# Designing a minibinder for a nucleotidyltransferase domain

The target is a nucleotidyltransferase domain-containing protein from Actinomycetota.

Target sequence: MRPAAVLERRRAERAGLLASARAFVARLPDALGLRAVAVFGSVARGDFNVWSDVDVLIVAEGLSDDYWSRLAALGDVPSGIEPVVWTSSEWSRQRARGNPIALEAERHGVWLVGSPEQLAV

Starting binder: SEDEKERRFLAEESVGRQYRKASRLVERFLKELEERGEEELSEEELEKKRRVIELARRKNDFVAEFVRNGFTASPEAFREFEDIVRQLRRLVMQ

Predicted structure:
């Protein structure tokens, strides 16, 4: 296979994974009070493999304090999507503390909703 | 304290993410082997399957205990869990 064809296939694969994340986000309940969403991790960086999950950071306002109940509030999560669900306050605190998820989302994230600049306010 | 609540929240998140990711890897791996049939597996592949099943059982035991103890574990138990997850990834992703 020619090098250009390999690069095009990789770009198409990444686009498909991003599209699956967009479809998931479109189905999120309105009650969450969604503020921002970023794909992070290997899919965002482009170094994914056949085993990679699509890591999705969700920043929202109407979240339970109980993390496991918070995940249940997302509804159906497609296989292969791995969510991280934070409030705006949690985002700010984790960003300030240097949490690797926050730093990676800010540096390499593909922001499907909002932006790190909008969350800073 | 708020620091203690934050540490618990982060531990729940981290354990949950690692558990779900590892469980999906194990499930996919075992399904692919089942589709091939055991008589087509080499001795090396059969040994890997046995090891993955053993590690998956230990992973599940940790999470059950973590939940039972109110989402806490000793530092040693966390380290063991992370090592189990790491080994599962190495075995499956070869």
């Amino acid at each position: 296979m020619r090098p250009a064809a390999v690069l095009e296939r990789r770009r198409a694969e990444r686009a498909g994974l991003l599209a699956s994340a967009r479809a998931f986000v479109a189905r999120l309940p309105d009650a969450l009070g969604l503020r921002a969403v970023a794909v992070f991790g290997s899919v965002a960086r482009g170094d994914f493999n056949v085993w990679s999950d699509v890591d999705v950071l969700i920043v929202a306002e109407g979240l339970s304090d109980d993390y496991w109940s918070r995940l249940a509030a997302l509804g159906d999560v497609p296989s292969g999507i791995e969510p991280v669900v934070w409030t705006s306050s949690e985002w700010s605190r984790q960003r300030a503390r240097g949490n690797p998820i926050a730093l990676e989302a800010e540096r390499h994230g593909v922001w499907l909703v909002g932006s790190p600049e909008q969350l800073a306010v | 304290s708020e620091d203690e609540k934050e540490r618990r929240f982060l531990a729940e998140e981290s354990v949950g993410r690692q558990y779900r990711k590892a469980s999906r890897l194990v499930e996919r791996f075992l399904k692919e082997l089942e589709e091939r049939g055991e008589e087509e597996l080499s001795e090396e592949e059969l040994e890997k399957k046995r090891r993955v099943i053993e590690l998956a059982r230990r992973k599940n035991d940790f999470v059950a205990e973590f939940v039972r103890n109110g989402f806490t574990a000793s530092p040693e138990a966390f380290r063991e869990f992370e090592d189990i997850v790491r080994q599962l990834r190495r075995l499956v992703m070869q």

All structures and binding effects here are computational predictions, not experimental measurements.

## V92I and M93E

Binder Val92 and Met93, in helix 3, both rest against target Trp51. With V92I and M93E, is predicted binding better, worse or tied?

Better, and this design becomes the running best. Both new residues still touch Trp51, and binder Arg20 gains a hydrogen bond to target Tyr67. The larger isoleucine may cover the indole ring more fully, but the mutations' effects cannot be separated.

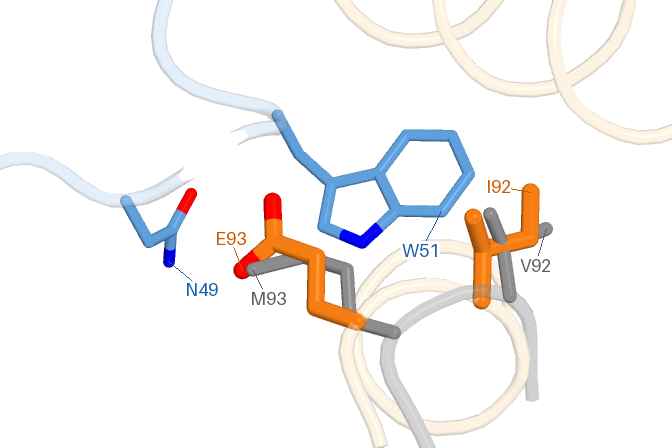
V92I and M93E beside target Asn49 and Trp51, with old side chains gray, new ones orange and target residues blue. Each close-up shows one of several predicted models, with close polar atoms joined by dashes; the text goes by what most predictions agree on, which may be fewer bonds.

## I92A

Binder Ile92 lies against target Trp51. Is it correct to say that I92A outperforms the running best in predicted binding?

No, it underperforms. Alanine hardly reaches Trp51, which suggests that this position needs enough hydrocarbon to meet the ring.

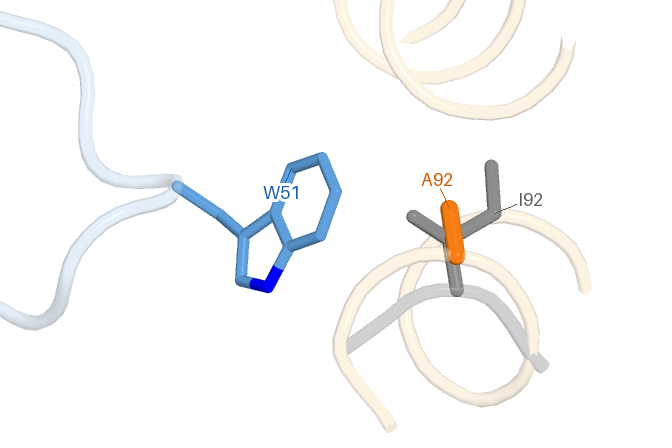
I92A beside target Trp51.

## E12R and F71Y

Binder Glu12, in helix 1, touches target Tyr67 near the like-charged Asp66, while the binder's loop residue Phe71 meets target Trp68. Do E12R and F71Y improve predicted binding?

No, they set it back. Arg12 hydrogen-bonds to the backbone of target Asp65 but sits near the positive Arg70, perhaps trading one repulsion for another. Tyr71 only grazes the target, and binder Phe9 loses contact with Tyr67 and Arg70.

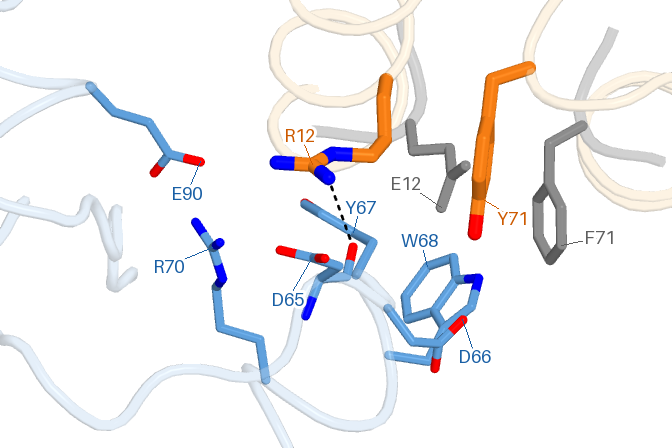
E12R and F71Y near target Asp65, Asp66, Tyr67, Trp68 and Arg70.

## G16M

Binder Gly16, in helix 1, scarcely contacts target Tyr67 and Trp68. Does G16M come out better, worse or tied in the prediction?

Better, so it is carried forward. Methionine lies against both rings, probably filling space that glycine leaves empty, and it also suits a helix better.

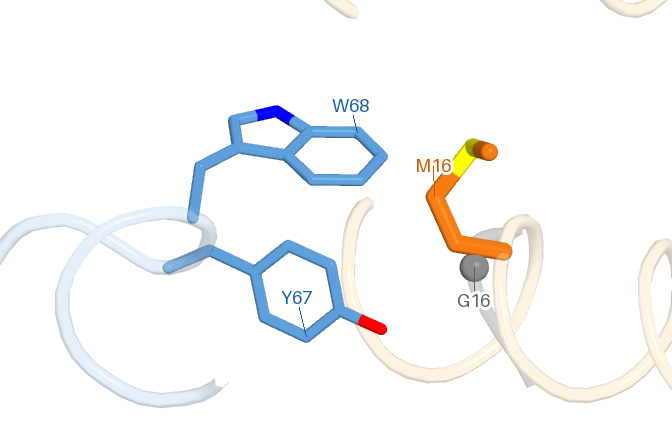
G16M beside target Tyr67 and Trp68.

## E32R and N69R

Binder Glu32 brushes target Trp51, and binder Asn69, in helix 2, has no lasting target contact. Are E32R and N69R predicted to outperform the running best?

No, performance is on par, and neither is kept. Arg32 settles against Trp51 without evident benefit, while Arg69 stays out of the interface.

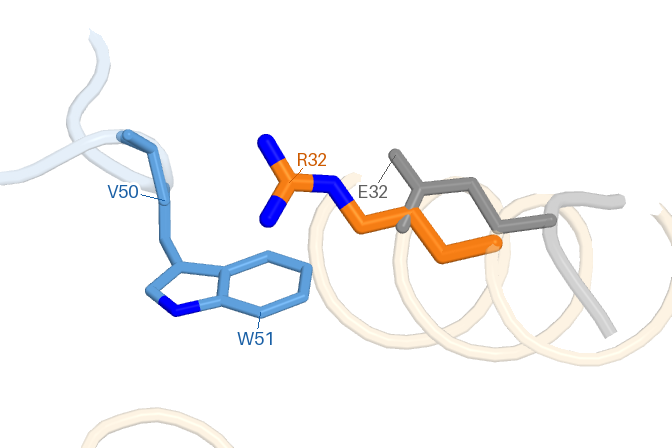
E32R near target Val50 and Trp51.

## Q18M and F71Y

Binder Gln18 makes no consistent contact with the target, whereas binder Phe71 touches target Trp68. Do Q18M and F71Y bring a predicted improvement?

No, modelled binding is neither better nor worse. Met18 also misses the target and Tyr71 only skims Trp68, so neither seems to add useful surface.

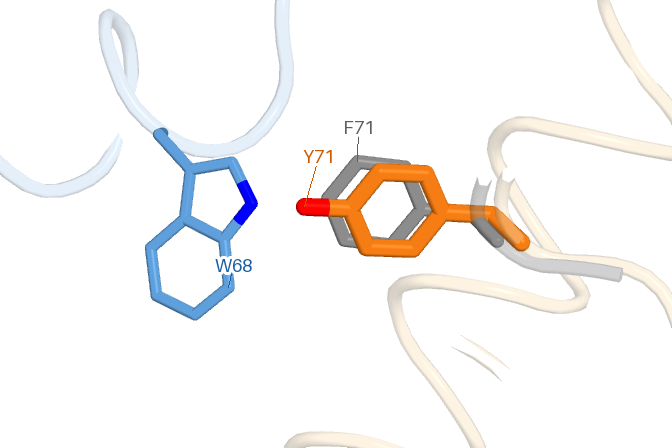
F71Y beside target Trp68.

## R28K and F71Y

Binder Arg28 lies along target Trp51 and hydrogen-bonds to the backbone of Val50, while binder Phe71 meets target Trp68. Is the prediction for R28K with F71Y better, worse or a tie?

A tie, so the running best stands. Lys28 keeps the Trp51 contact but loses the backbone bond, and Tyr71 hydrogen-bonds to Trp68. These changes may be minor or may cancel.

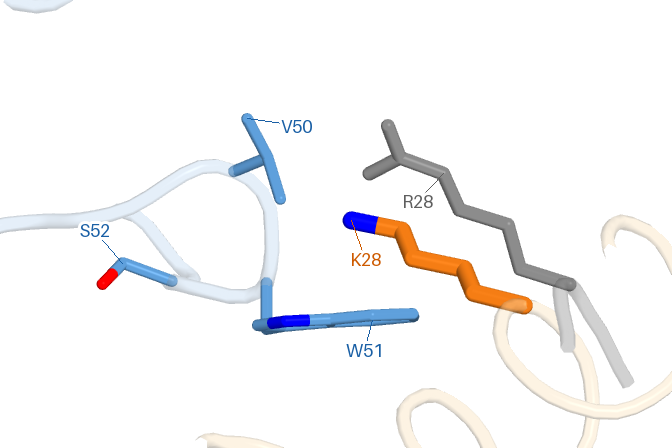
R28K near target Val50, Trp51 and Ser52.

## E12I and R28K

Binder Glu12 now touches target Tyr67 and hydrogen-bonds to Trp68, and binder Arg28 contacts target Val50 and Trp51. Is it fair to say that E12I with R28K beats the running best in predicted binding?

Yes, and both mutations are kept. Ile12 stays against Tyr67 and Lys28 against Trp51, though each gives up a hydrogen bond. A nonpolar residue plausibly suits Tyr67 better than a charged one, but this design does not isolate that effect.

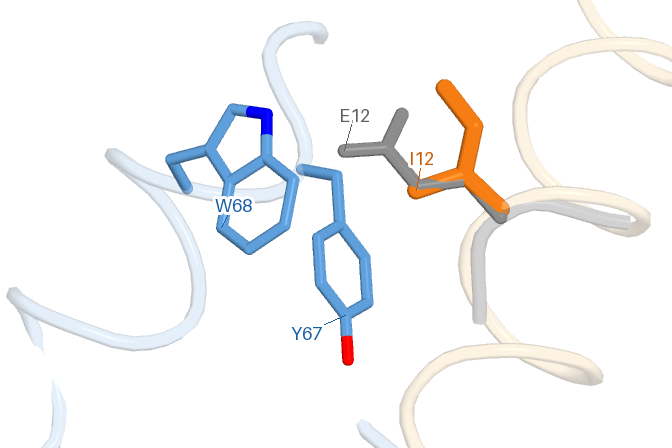
E12I beside target Tyr67 and Trp68.

## R17H

Binder Arg17, in helix 1, forms a salt bridge with target Asp55 and touches Phe40, Glu82 and Val84. Does R17H represent a predicted improvement?

No, it is a large regression. Histidine still meets Glu82 and Val84 but loses Asp55 and Phe40, and binder Met16 slips off target Trp68. Shorter and mostly neutral, histidine probably lacks the reach and charge this site needs.

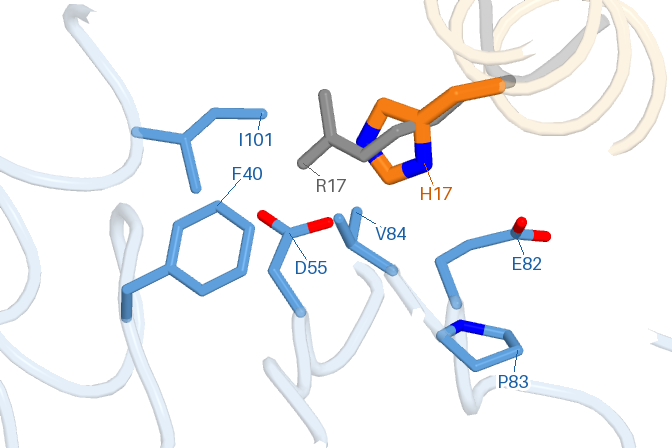
R17H among target Phe40, Asp55, Glu82 and Val84.

## F9Q and I92W

Binder Phe9 rests against target Tyr67 and Arg70. Binder Ile92 touches target Trp51 and makes a backbone hydrogen bond to it. Are F9Q and I92W together predicted to be better, worse or tied?

Far worse. Gln9 hydrogen-bonds to the target backbone at Asp65 and Tyr67 but leaves Arg70. Trp92 still touches Trp51, yet the backbone bond goes, as do that ring's contacts with binder Phe29 and Glu93. Lost aromatic surface at 9, crowding at 92, or both could be responsible.

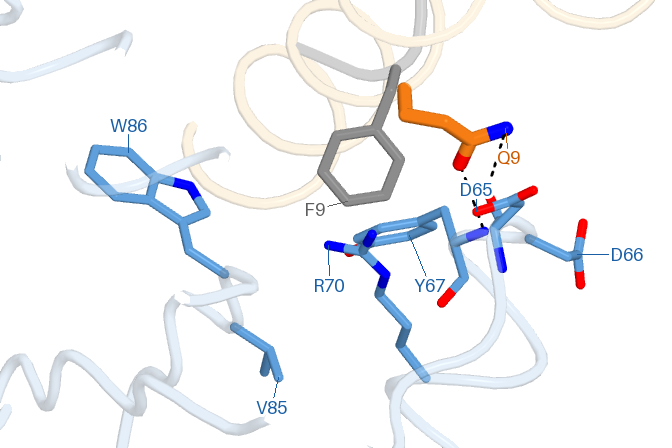
F9Q near target Asp65, Asp66, Tyr67 and Arg70.

## F71Y

Binder Phe71 sits against target Trp68. Does F71Y alone outperform the running best in the model?

No, it is on par and is not adopted. Tyrosine keeps the contact and adds a hydrogen bond to Trp68, which may only replace a bond to water.

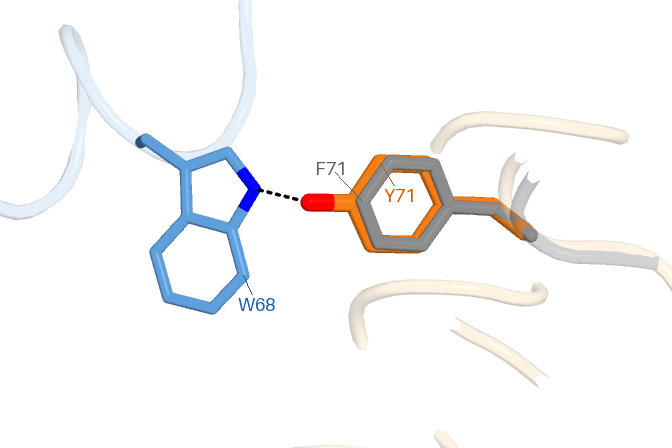
F71Y next to target Trp68.

## I12Q and E13Q

Binder Ile12 and Glu13 both touch target Tyr67, and Glu13 hydrogen-bonds to target Trp86. Do I12Q and E13Q improve computed binding?

No, it declines. Both glutamines still meet Tyr67, but Gln13 bonds to the backbone of target Val85 instead of Trp86. That switch, or the added polarity at 12, may explain the loss.

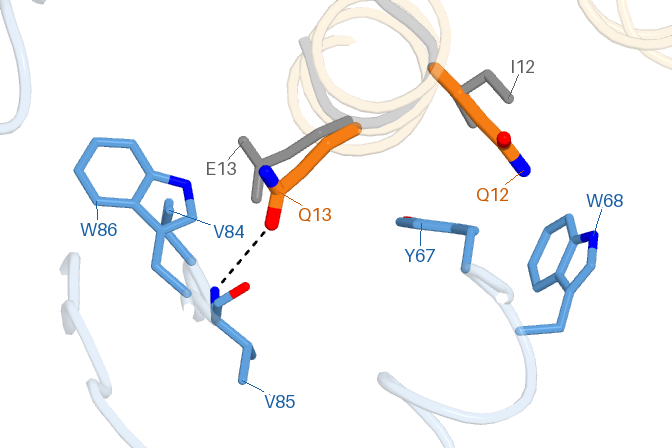
I12Q and E13Q near target Tyr67, Trp68, Val85 and Trp86.

## K28R and R90E

Binder Lys28 lies along target Trp51, while binder Arg90 has no lasting target contact. Would you call K28R with R90E better, worse or tied in predicted binding?

Tied, so neither is kept. Arg28 recovers its bond to the backbone of target Val50, and Glu90 stays clear of the target. Lysine and arginine appear interchangeable at 28, hinting that E12I supplied the earlier gain.

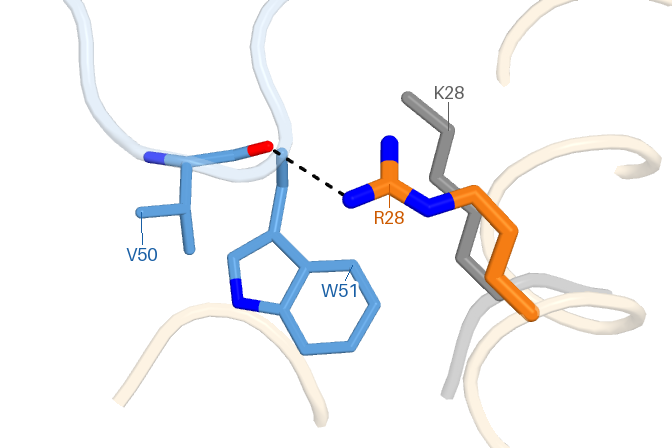
K28R beside target Val50 and Trp51.

## F9Y and R24N

Binder Phe9 contacts target Tyr67 and Arg70, and binder Arg24 forms salt bridges with target Asp53 and Glu82. Are F9Y and R24N expected to outperform the running best?

No, they are about level with it. Tyr9 preserves the ring contacts, while Asn24 hardly reaches either acid. Those salt bridges may be dispensable, unless the tyrosine offsets their loss.

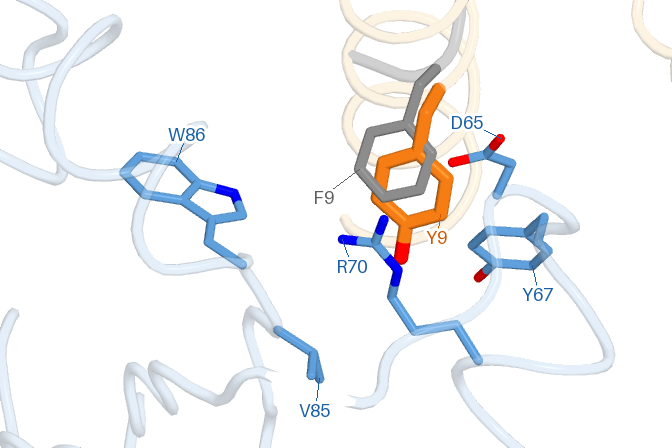
F9Y near target Tyr67 and Arg70.

## E32R

In the running best, binder Glu32 rests against target Trp51. Is E32R alone a predicted improvement?

No, the prediction is essentially unchanged. Arginine touches the same ring, so the sign of the charge seems to matter little here.

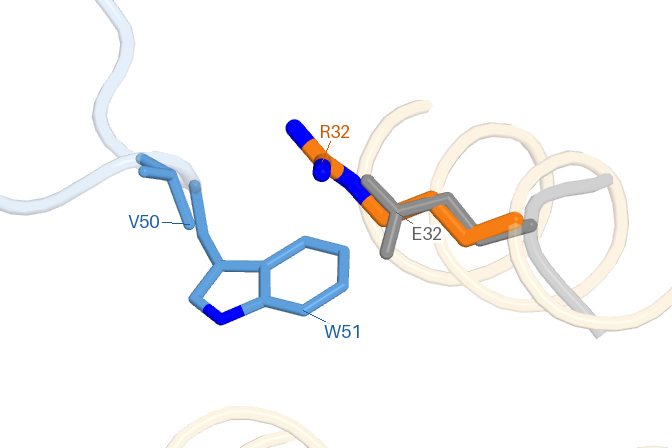
E32R beside target Val50 and Trp51.

## E6R and I92L

Binder Glu6 forms salt bridges with target Arg93 and Arg97, despite the nearby target Glu90. Binder Ile92 touches and hydrogen-bonds to target Trp51. With E6R and I92L, is modelled binding better, worse or tied?

Far worse. Arg6 loses the salt bridges and puts a positive charge beside Arg93. Leu92 keeps the backbone bond but no longer nestles against Trp51, and binder Phe29 loses that contact too. Charge reversal is a plausible cause, though leucine's different shape may contribute.

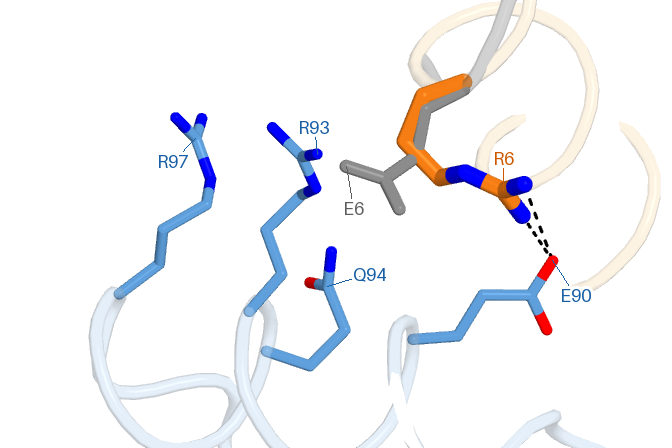
E6R near target Glu90, Arg93, Gln94 and Arg97.

## What the predictions favor

The best design overall carries E12I, G16M, R28K, V92I and M93E. It is predicted to bind far better than the start, with a confidently modelled interface.

Final binder: SEDEKERRFLAIESVMRQYRKASRLVEKFLKELEERGEEELSEEELEKKRRVIELARRKNDFVAEFVRNGFTASPEAFREFEDIVRQLRRLIEQ

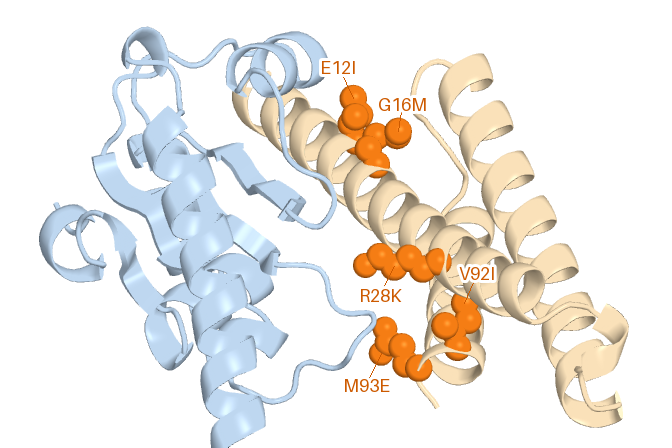
The final complex, with the target pale blue, the binder pale orange and side chains that differ from the start as orange spheres.

Binder helix 1 carries most of the interface. Around target Tyr67 and Trp68, the predictions favor methionine over glycine at binder position 16, probably isoleucine at 12, and aromatic rings at 9 and 71. At target Trp51, they favor a medium-sized hydrophobic residue such as binder Ile92, supported by Leu25, Lys28, Phe29 and Glu93.

They also favor matched charges. Binder Arg17 reaches target Asp55, binder Arg20 and Lys21 engage the acidic patch around target Glu82, and binder Glu6 faces target Arg93 and Arg97.

The clearest things to avoid are histidine at 17 and alanine at 92. Arginine at 6, glutamine at 9 or 13, arginine or glutamine at 12, and leucine or tryptophan at 92 are also suspect, though each appears only alongside another mutation. An extra hydrogen bond from position 28 or 71 brings no predicted gain.